Student: How does a small helical binder grip a site where greasy side chains lie among charges, amides and exposed backbone? The target is a multidrug transporter from Eubacteriales, possibly just one domain of it.

Target sequence: MQEQRFTKRDWALFRSKIGSWQEAYMGRLCDEYIELLSGDGDPSEKFWKLDKRIRSDKRNPGVQLEMTRTNFIYNIIALINNDVISIEALEDFSDELKETVKALLERQNWNCSDEE

Starting minibinder: SLTKKERKIENQAFNFFEYFVEENVAGFSKEKKKEALRKRAKFFVKYFTAQGGDEARIKKIVERALQKMIAKVDAQ

Predicted structure:
């Protein structure tokens, strides 16, 4: 059985870090919103562009995600793929977790079956 | 037909299904593996939809990947 391959420490560490990762990401989003609102253009266009951006960004894992142990590895992959964190953010995690993340990211790049 | 971006999502979904089978249900019979895969597909639909994209399109893409993995399980 492989459902327990990640340590309790890894899961606890993820729970302790996710808030700060999301806060940093949302800080970057807020900077983008400020730039959007500060630009030239009609106020109504800016208002509706911001609304559309926030609706879209709310789905990003850097803003919210489903926190369960079974989704742990996939959530980390999503955070990296969406540039919320880099692989280096995992430095304090177990080697087993880091190796699993690297393998899944590498497989995603090597598996080009639809292009063949 | 699928766009290039949608094909990458299908490949990623297939890799996730493959990882799931290898790491979570490796000892299951073929029929139990397929049942577990069908249940897991619901999570992957939510996963990819949450990262952007049309849910109806994502469902079709994940279903394509699911059927490829089911076929691989049957071939063993």
């Amino acid at each position: 059985m492989q459902e327990q391959r990640f340590t309790k420490r890894d899961w606890a560490l993820f729970r302790s870090k996710i808030g700060s990762w999301q806060e940093a990401y949302m800080g970057r989003l807020c900077d983008e919103y400020i730039e959007l609102l500060s630009g030239d253009g009609d106020p109504s266009e800016k208002f509706w562009k911001l609304d559309k951006r926030i609706r879209s960004d709310k789905r990003n894992p850097g803003v919210q995600l489903e926190m369960t142990r079974t989704n742990f590895i996939y959530n980390i992959i999503a955070l990296i793929n969406n540039d919320v964190i880099s692989i280096e953010a995992l430095e304090d995690f177990s080697d087993e977790l880091k190796e699993t993340v690297k393998a899944l990211l590498e497989r995603q790049n090597w598996n080009c079956s639809d292009e063949e | 037909s699928l766009t290039k971006k949608e094909r990458k999502i299908e490949n990623q979904a297939f890799n996730f299904f493959e990882y799931f089978v290898e790491e979570n249900v490796a000892g299951f019979s073929k029929e139990k593996k397929k049942e577990a895969l069908r249940k897991r597909a619901k999570f992957f639909v939510k996963y990819f939809t949450a990262q952007g994209g049309d849910e109806a399109r994502i469902k079709k893409i994940v279903e394509r990947a699911l059927q490829k993995m089911i076929a691989k399980v049957d071939a063993q």

Tutor: It has to cover nonpolar surface while leaving polar groups with partners, either protein or water. Every structure and binding effect discussed here is a prediction, and none is a measurement. Each trial makes a substitution in the parent sequence, meaning the best binder so far, and is judged against it.

Student: What does p.Glu23Lys do in the binder's first helix?

Tutor: Predicted binding is weaker. The substitution turns a negative charge positive, but neither version has a reliable placement on the target, so no particular contact can be blamed.

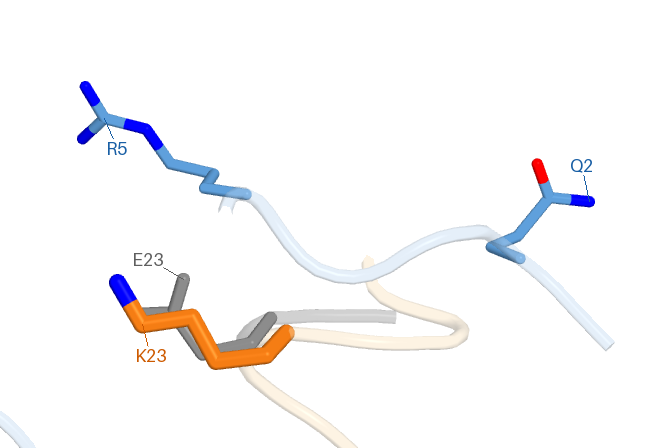
The p.Glu23Lys substitution, with the old side chain in gray, the new in orange, and target residues Gln2 and Arg5 in blue. Throughout, dashed lines are the polar contacts of just the one model drawn; the text follows the consensus of the predictions, so the two can differ.

Student: And the opposite reversal, p.Arg40Glu, in the second helix?

Tutor: It also weakens predicted binding. A long, positive hydrogen-bond donor becomes a shorter, negative acceptor. With both poses uncertain, the cause stays open.

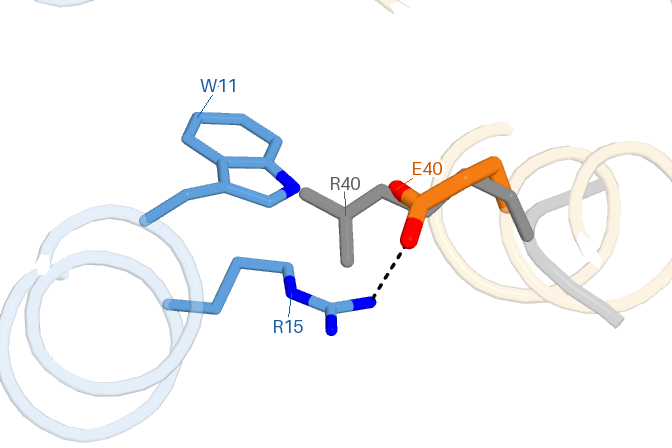
The p.Arg40Glu substitution with target Trp11 and Arg15, the old binder overlaid on the new pose.

Student: What about p.Phe20Val in the first helix?

Tutor: The variant is predicted to bind more weakly. There are no trustworthy contacts to compare, though valine offers less nonpolar surface and suits a helix less well.

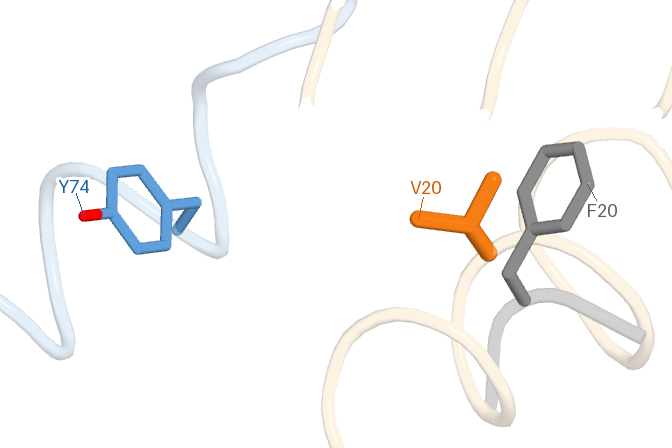
The p.Phe20Val substitution with target Tyr74.

Student: Next door, how does p.Tyr19Leu fare?

Tutor: Predicted binding is about the same, so Tyr19 stays. Leucine gives up the ring and hydroxyl while remaining hydrophobic, and the binder's placement is still unresolved.

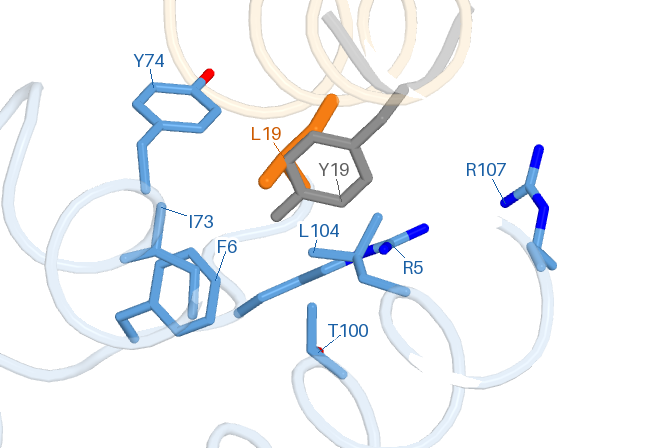
The p.Tyr19Leu substitution among target residues including Arg5, Ile73, Tyr74 and Thr100.

Student: What happens with p.Arg40Pro?

Tutor: Binding is expected to be weaker. Neither pose is dependable. Proline can disrupt a helix, but since glutamate also loses here, the absence of arginine may itself matter.

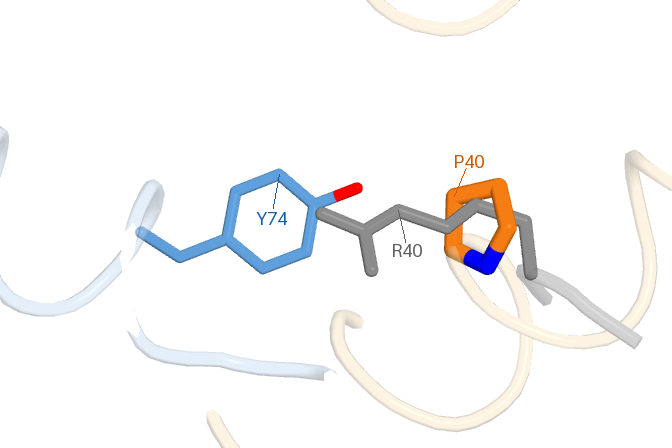
The p.Arg40Pro substitution with target Tyr74, the old binder overlaid on the new pose.

Student: And p.Tyr19Phe, which removes only a hydroxyl?

Tutor: It leaves predicted binding essentially unchanged. The parent sequence has no settled pose, whereas Phe19 rests against target Tyr74, Thr100 and Leu104. Those contacts bring no clear advantage, so tyrosine is kept.

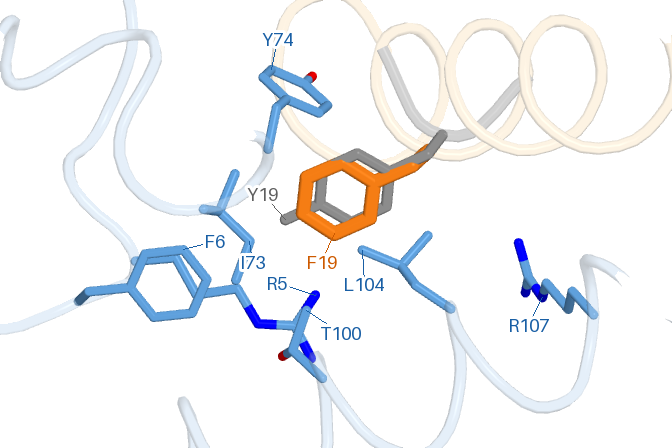
The p.Tyr19Phe substitution among target residues including Tyr74, Thr100 and Leu104.

Student: What does p.Asn15Ser do, a turn earlier in that helix?

Tutor: Predicted binding holds about level. One polar side chain replaces another, neither version docks convincingly, and the substitution is not carried forward.

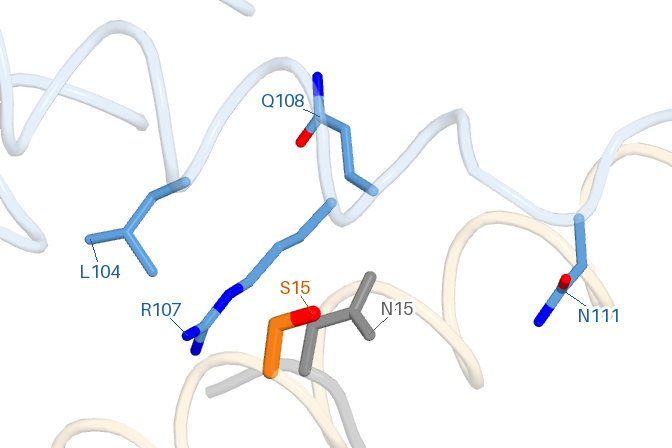
The p.Asn15Ser substitution with target Leu104, Arg107, Gln108 and Asn111.

Student: How about p.Glu23Ile?

Tutor: The prediction is weaker binding. There is no reliable interface to inspect, but removing the negative charge loses ground, as reversing it does.

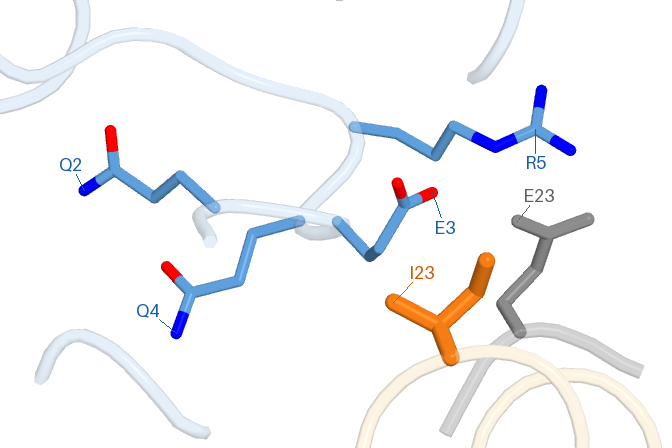
The p.Glu23Ile substitution with target Gln2, Glu3, Gln4 and Arg5.

Student: What comes of p.Phe43Thr in the second helix?

Tutor: Computed binding weakens. Trading a large ring for a small polar branch could cost packing within the binder or against the target, and the uncertain poses cannot tell these apart.

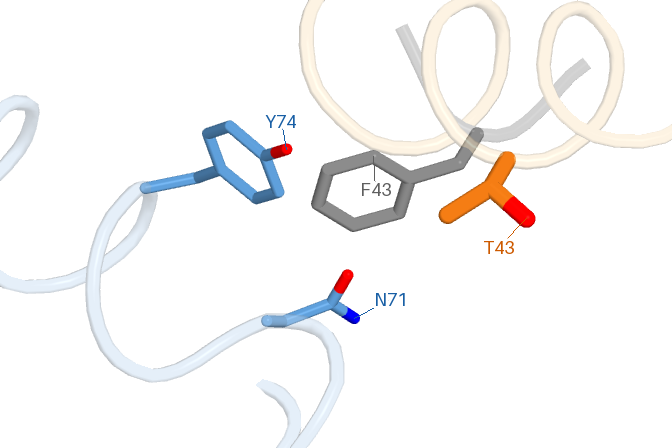
The p.Phe43Thr substitution with target Asn71 and Tyr74.

Student: And p.Glu23Met?

Tutor: Predicted binding is weaker, again without a clear pose on either side. Methionine is flexible and comfortable in helices, so the common thread with lysine and isoleucine is plausibly the missing carboxylate.

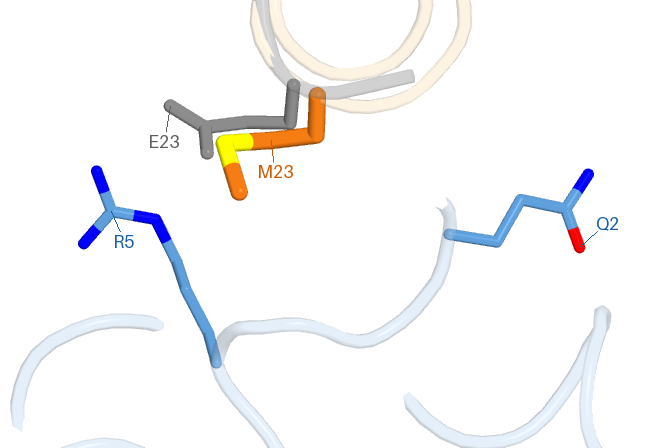
The p.Glu23Met substitution with target Gln2 and Arg5.

Student: What is the effect of p.Asn11Tyr in the first helix?

Tutor: It gives weaker modelled binding. A compact amide becomes a bulky ring, but no dependable contacts explain the loss. The starting design remains the parent sequence.

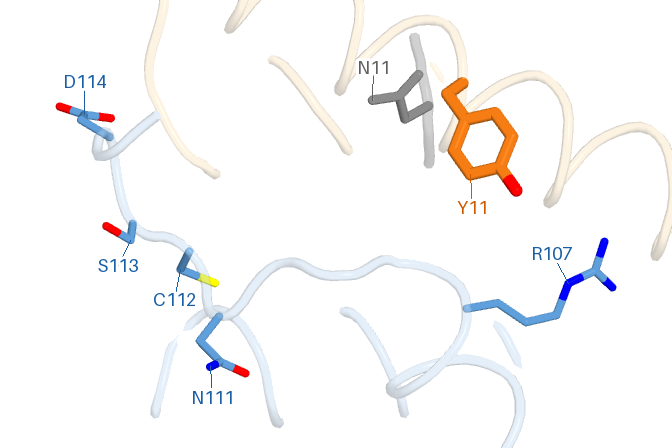
The p.Asn11Tyr substitution among target residues including Arg107, Asn111 and Cys112.

Student: And p.Gln12Leu beside it?

Tutor: Predicted binding is stronger, and this becomes the parent sequence. With glutamine the placement is uncertain, while Leu12 nestles against target Ile77 and Gln108. Leucine probably suits this spot because it can cover isoleucine and the carbon stretch of the target's glutamine without burying a polar group of its own.

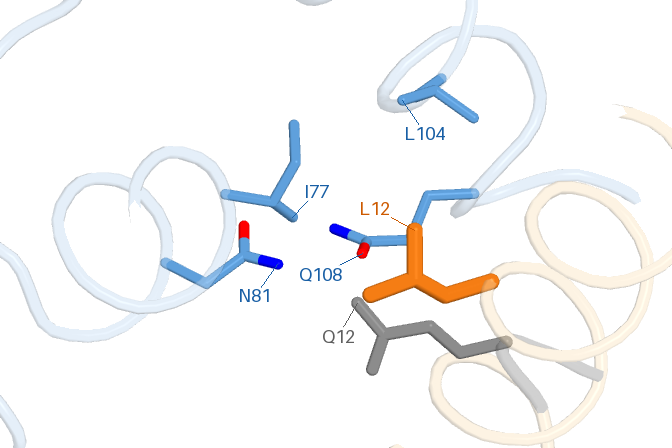
The p.Gln12Leu substitution with target Ile77, Asn81, Leu104 and Gln108.

Student: With Leu12 in place, what does p.Lys5Leu do near the start of that helix?

Tutor: It weakens predicted binding. Lys5 makes no persistent contact with the target, yet the leucine variant has no clear pose. The contacts do not explain this, although lysine's charge may help indirectly.

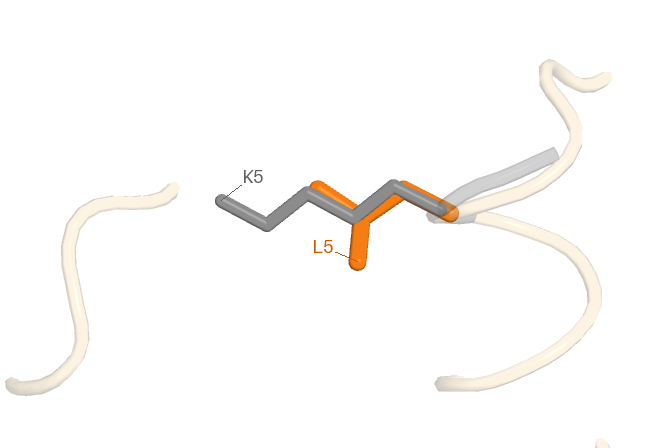
The p.Lys5Leu substitution, with no target residue near enough to be drawn.

Student: How does p.Asn11Leu turn out?

Tutor: Predicted binding is far weaker. In the parent sequence, Asn11 hydrogen-bonds to the backbone of target Gln108 and Trp110 and leans on Gln108. With leucine, the docking becomes uncertain. Leucine is similar in size, but its side chain cannot hydrogen-bond. Together with the tyrosine result, that suggests a need for a short, precisely placed polar group.

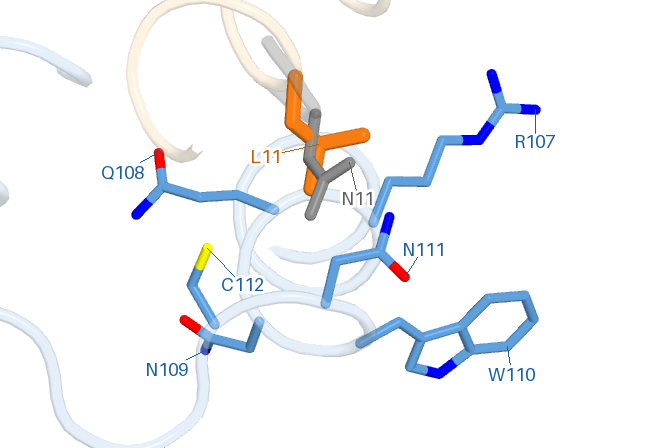
The p.Asn11Leu substitution among target residues including Gln108, Asn109 and Trp110.

Student: What about p.Leu12Tyr?

Tutor: Much weaker binding is predicted. Leucine's fit against target Ile77 and Gln108 gives way to an unresolved pose. The ring may be too bulky, or its hydroxyl may lack a partner.

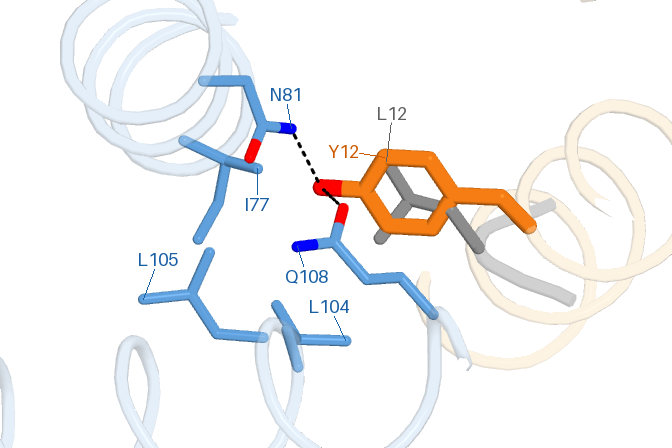
The p.Leu12Tyr substitution among target residues including Ile77, Asn81 and Gln108.

Student: And p.Leu12Phe?

Tutor: That too is far weaker in predicted binding, with no reliable pose to replace leucine's packing. Phenylalanine has no hydroxyl, so the size or flat shape of the ring is the likelier problem in both variants. Leu12 stays.

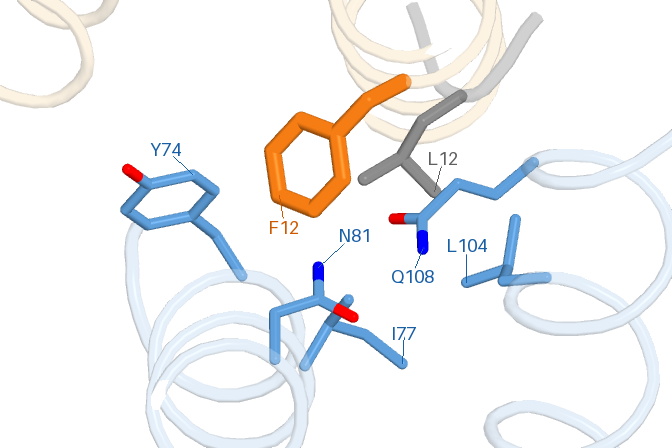
The p.Leu12Phe substitution among target residues including Ile77, Leu104 and Gln108.

Student: What does p.Asn15Ala do?

Tutor: Predicted binding becomes far stronger, and the substitution joins the parent sequence. Asn15 hydrogen-bonds to the backbone of target Leu104, whereas Ala15 sits against target Arg107. Further along the helix, binder Tyr19 gains packing against target Arg5, and binder Glu22 gains a salt bridge to that same arginine.

A small, helix-favoring side chain may let the whole helix seat better, outweighing the lost hydrogen bond. Serine's lack of effect suggests that smallness alone is not enough, though that trial has Gln12 in its parent sequence, so the comparison is imperfect.

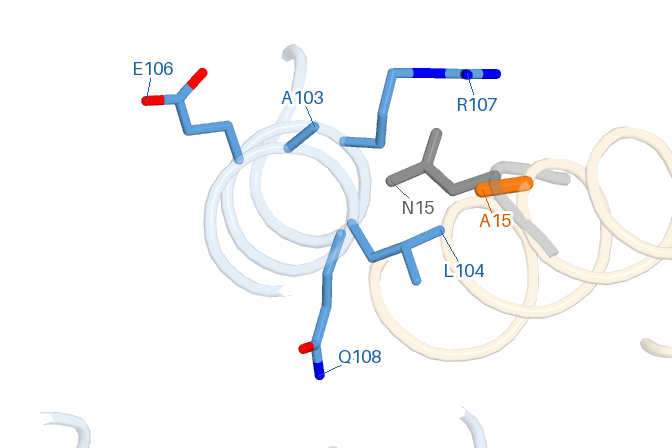
The p.Asn15Ala substitution among target residues including Leu104, Arg107 and Gln108.

Student: Which design comes out best overall?

Tutor: The one carrying p.Gln12Leu and p.Asn15Ala. Its predicted binding is far stronger than the starting design's, and its interface is modelled with confidence.

Final sequence: SLTKKERKIENLAFAFFEYFVEENVAGFSKEKKKEALRKRAKFFVKYFTAQGGDEARIKKIVERALQKMIAKVDAQ

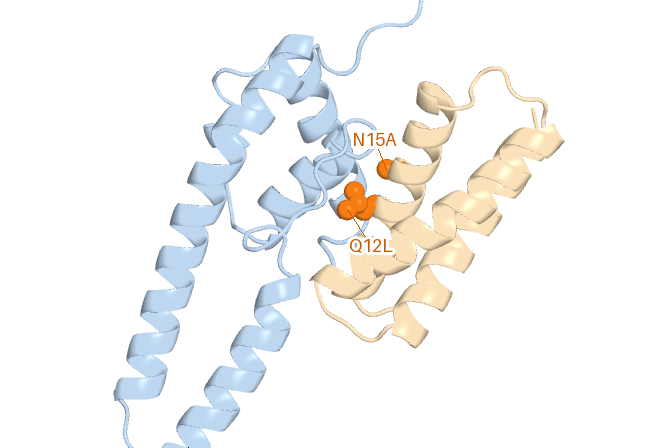
The whole final complex, with the target in pale blue, the binder in pale orange, and the substituted Leu12 and Ala15 side chains as orange spheres.

Student: So what does this target want from a binder?

Tutor: The predictions favor a first helix with a short amide at position 11 for the backbone of target Gln108 and Trp110, leucine at 12 against target Ile77, and alanine at 15 against target Arg107. Binder Phe16, Tyr19, Phe43, Phe44 and Tyr47 gather their rings around target Tyr74. In the starting design, position 19 also tolerates leucine or phenylalanine.

Around that core, they favor matched polar groups. Binder Glu22 and Glu23 pair with target Arg5, and binder Arg40 hydrogen-bonds to target Asn71, which may explain the early losses at 23 and 40. Binder Glu18 and Arg7 form salt bridges with target Arg107 and Glu116, respectively, though no trial tests them.

The predictions argue most strongly against aromatic rings at binder position 12 and leucine at 11. They also disfavor tyrosine at 11, shrinking Phe20 or Phe43, and giving up the charges of Lys5, Glu23 or Arg40.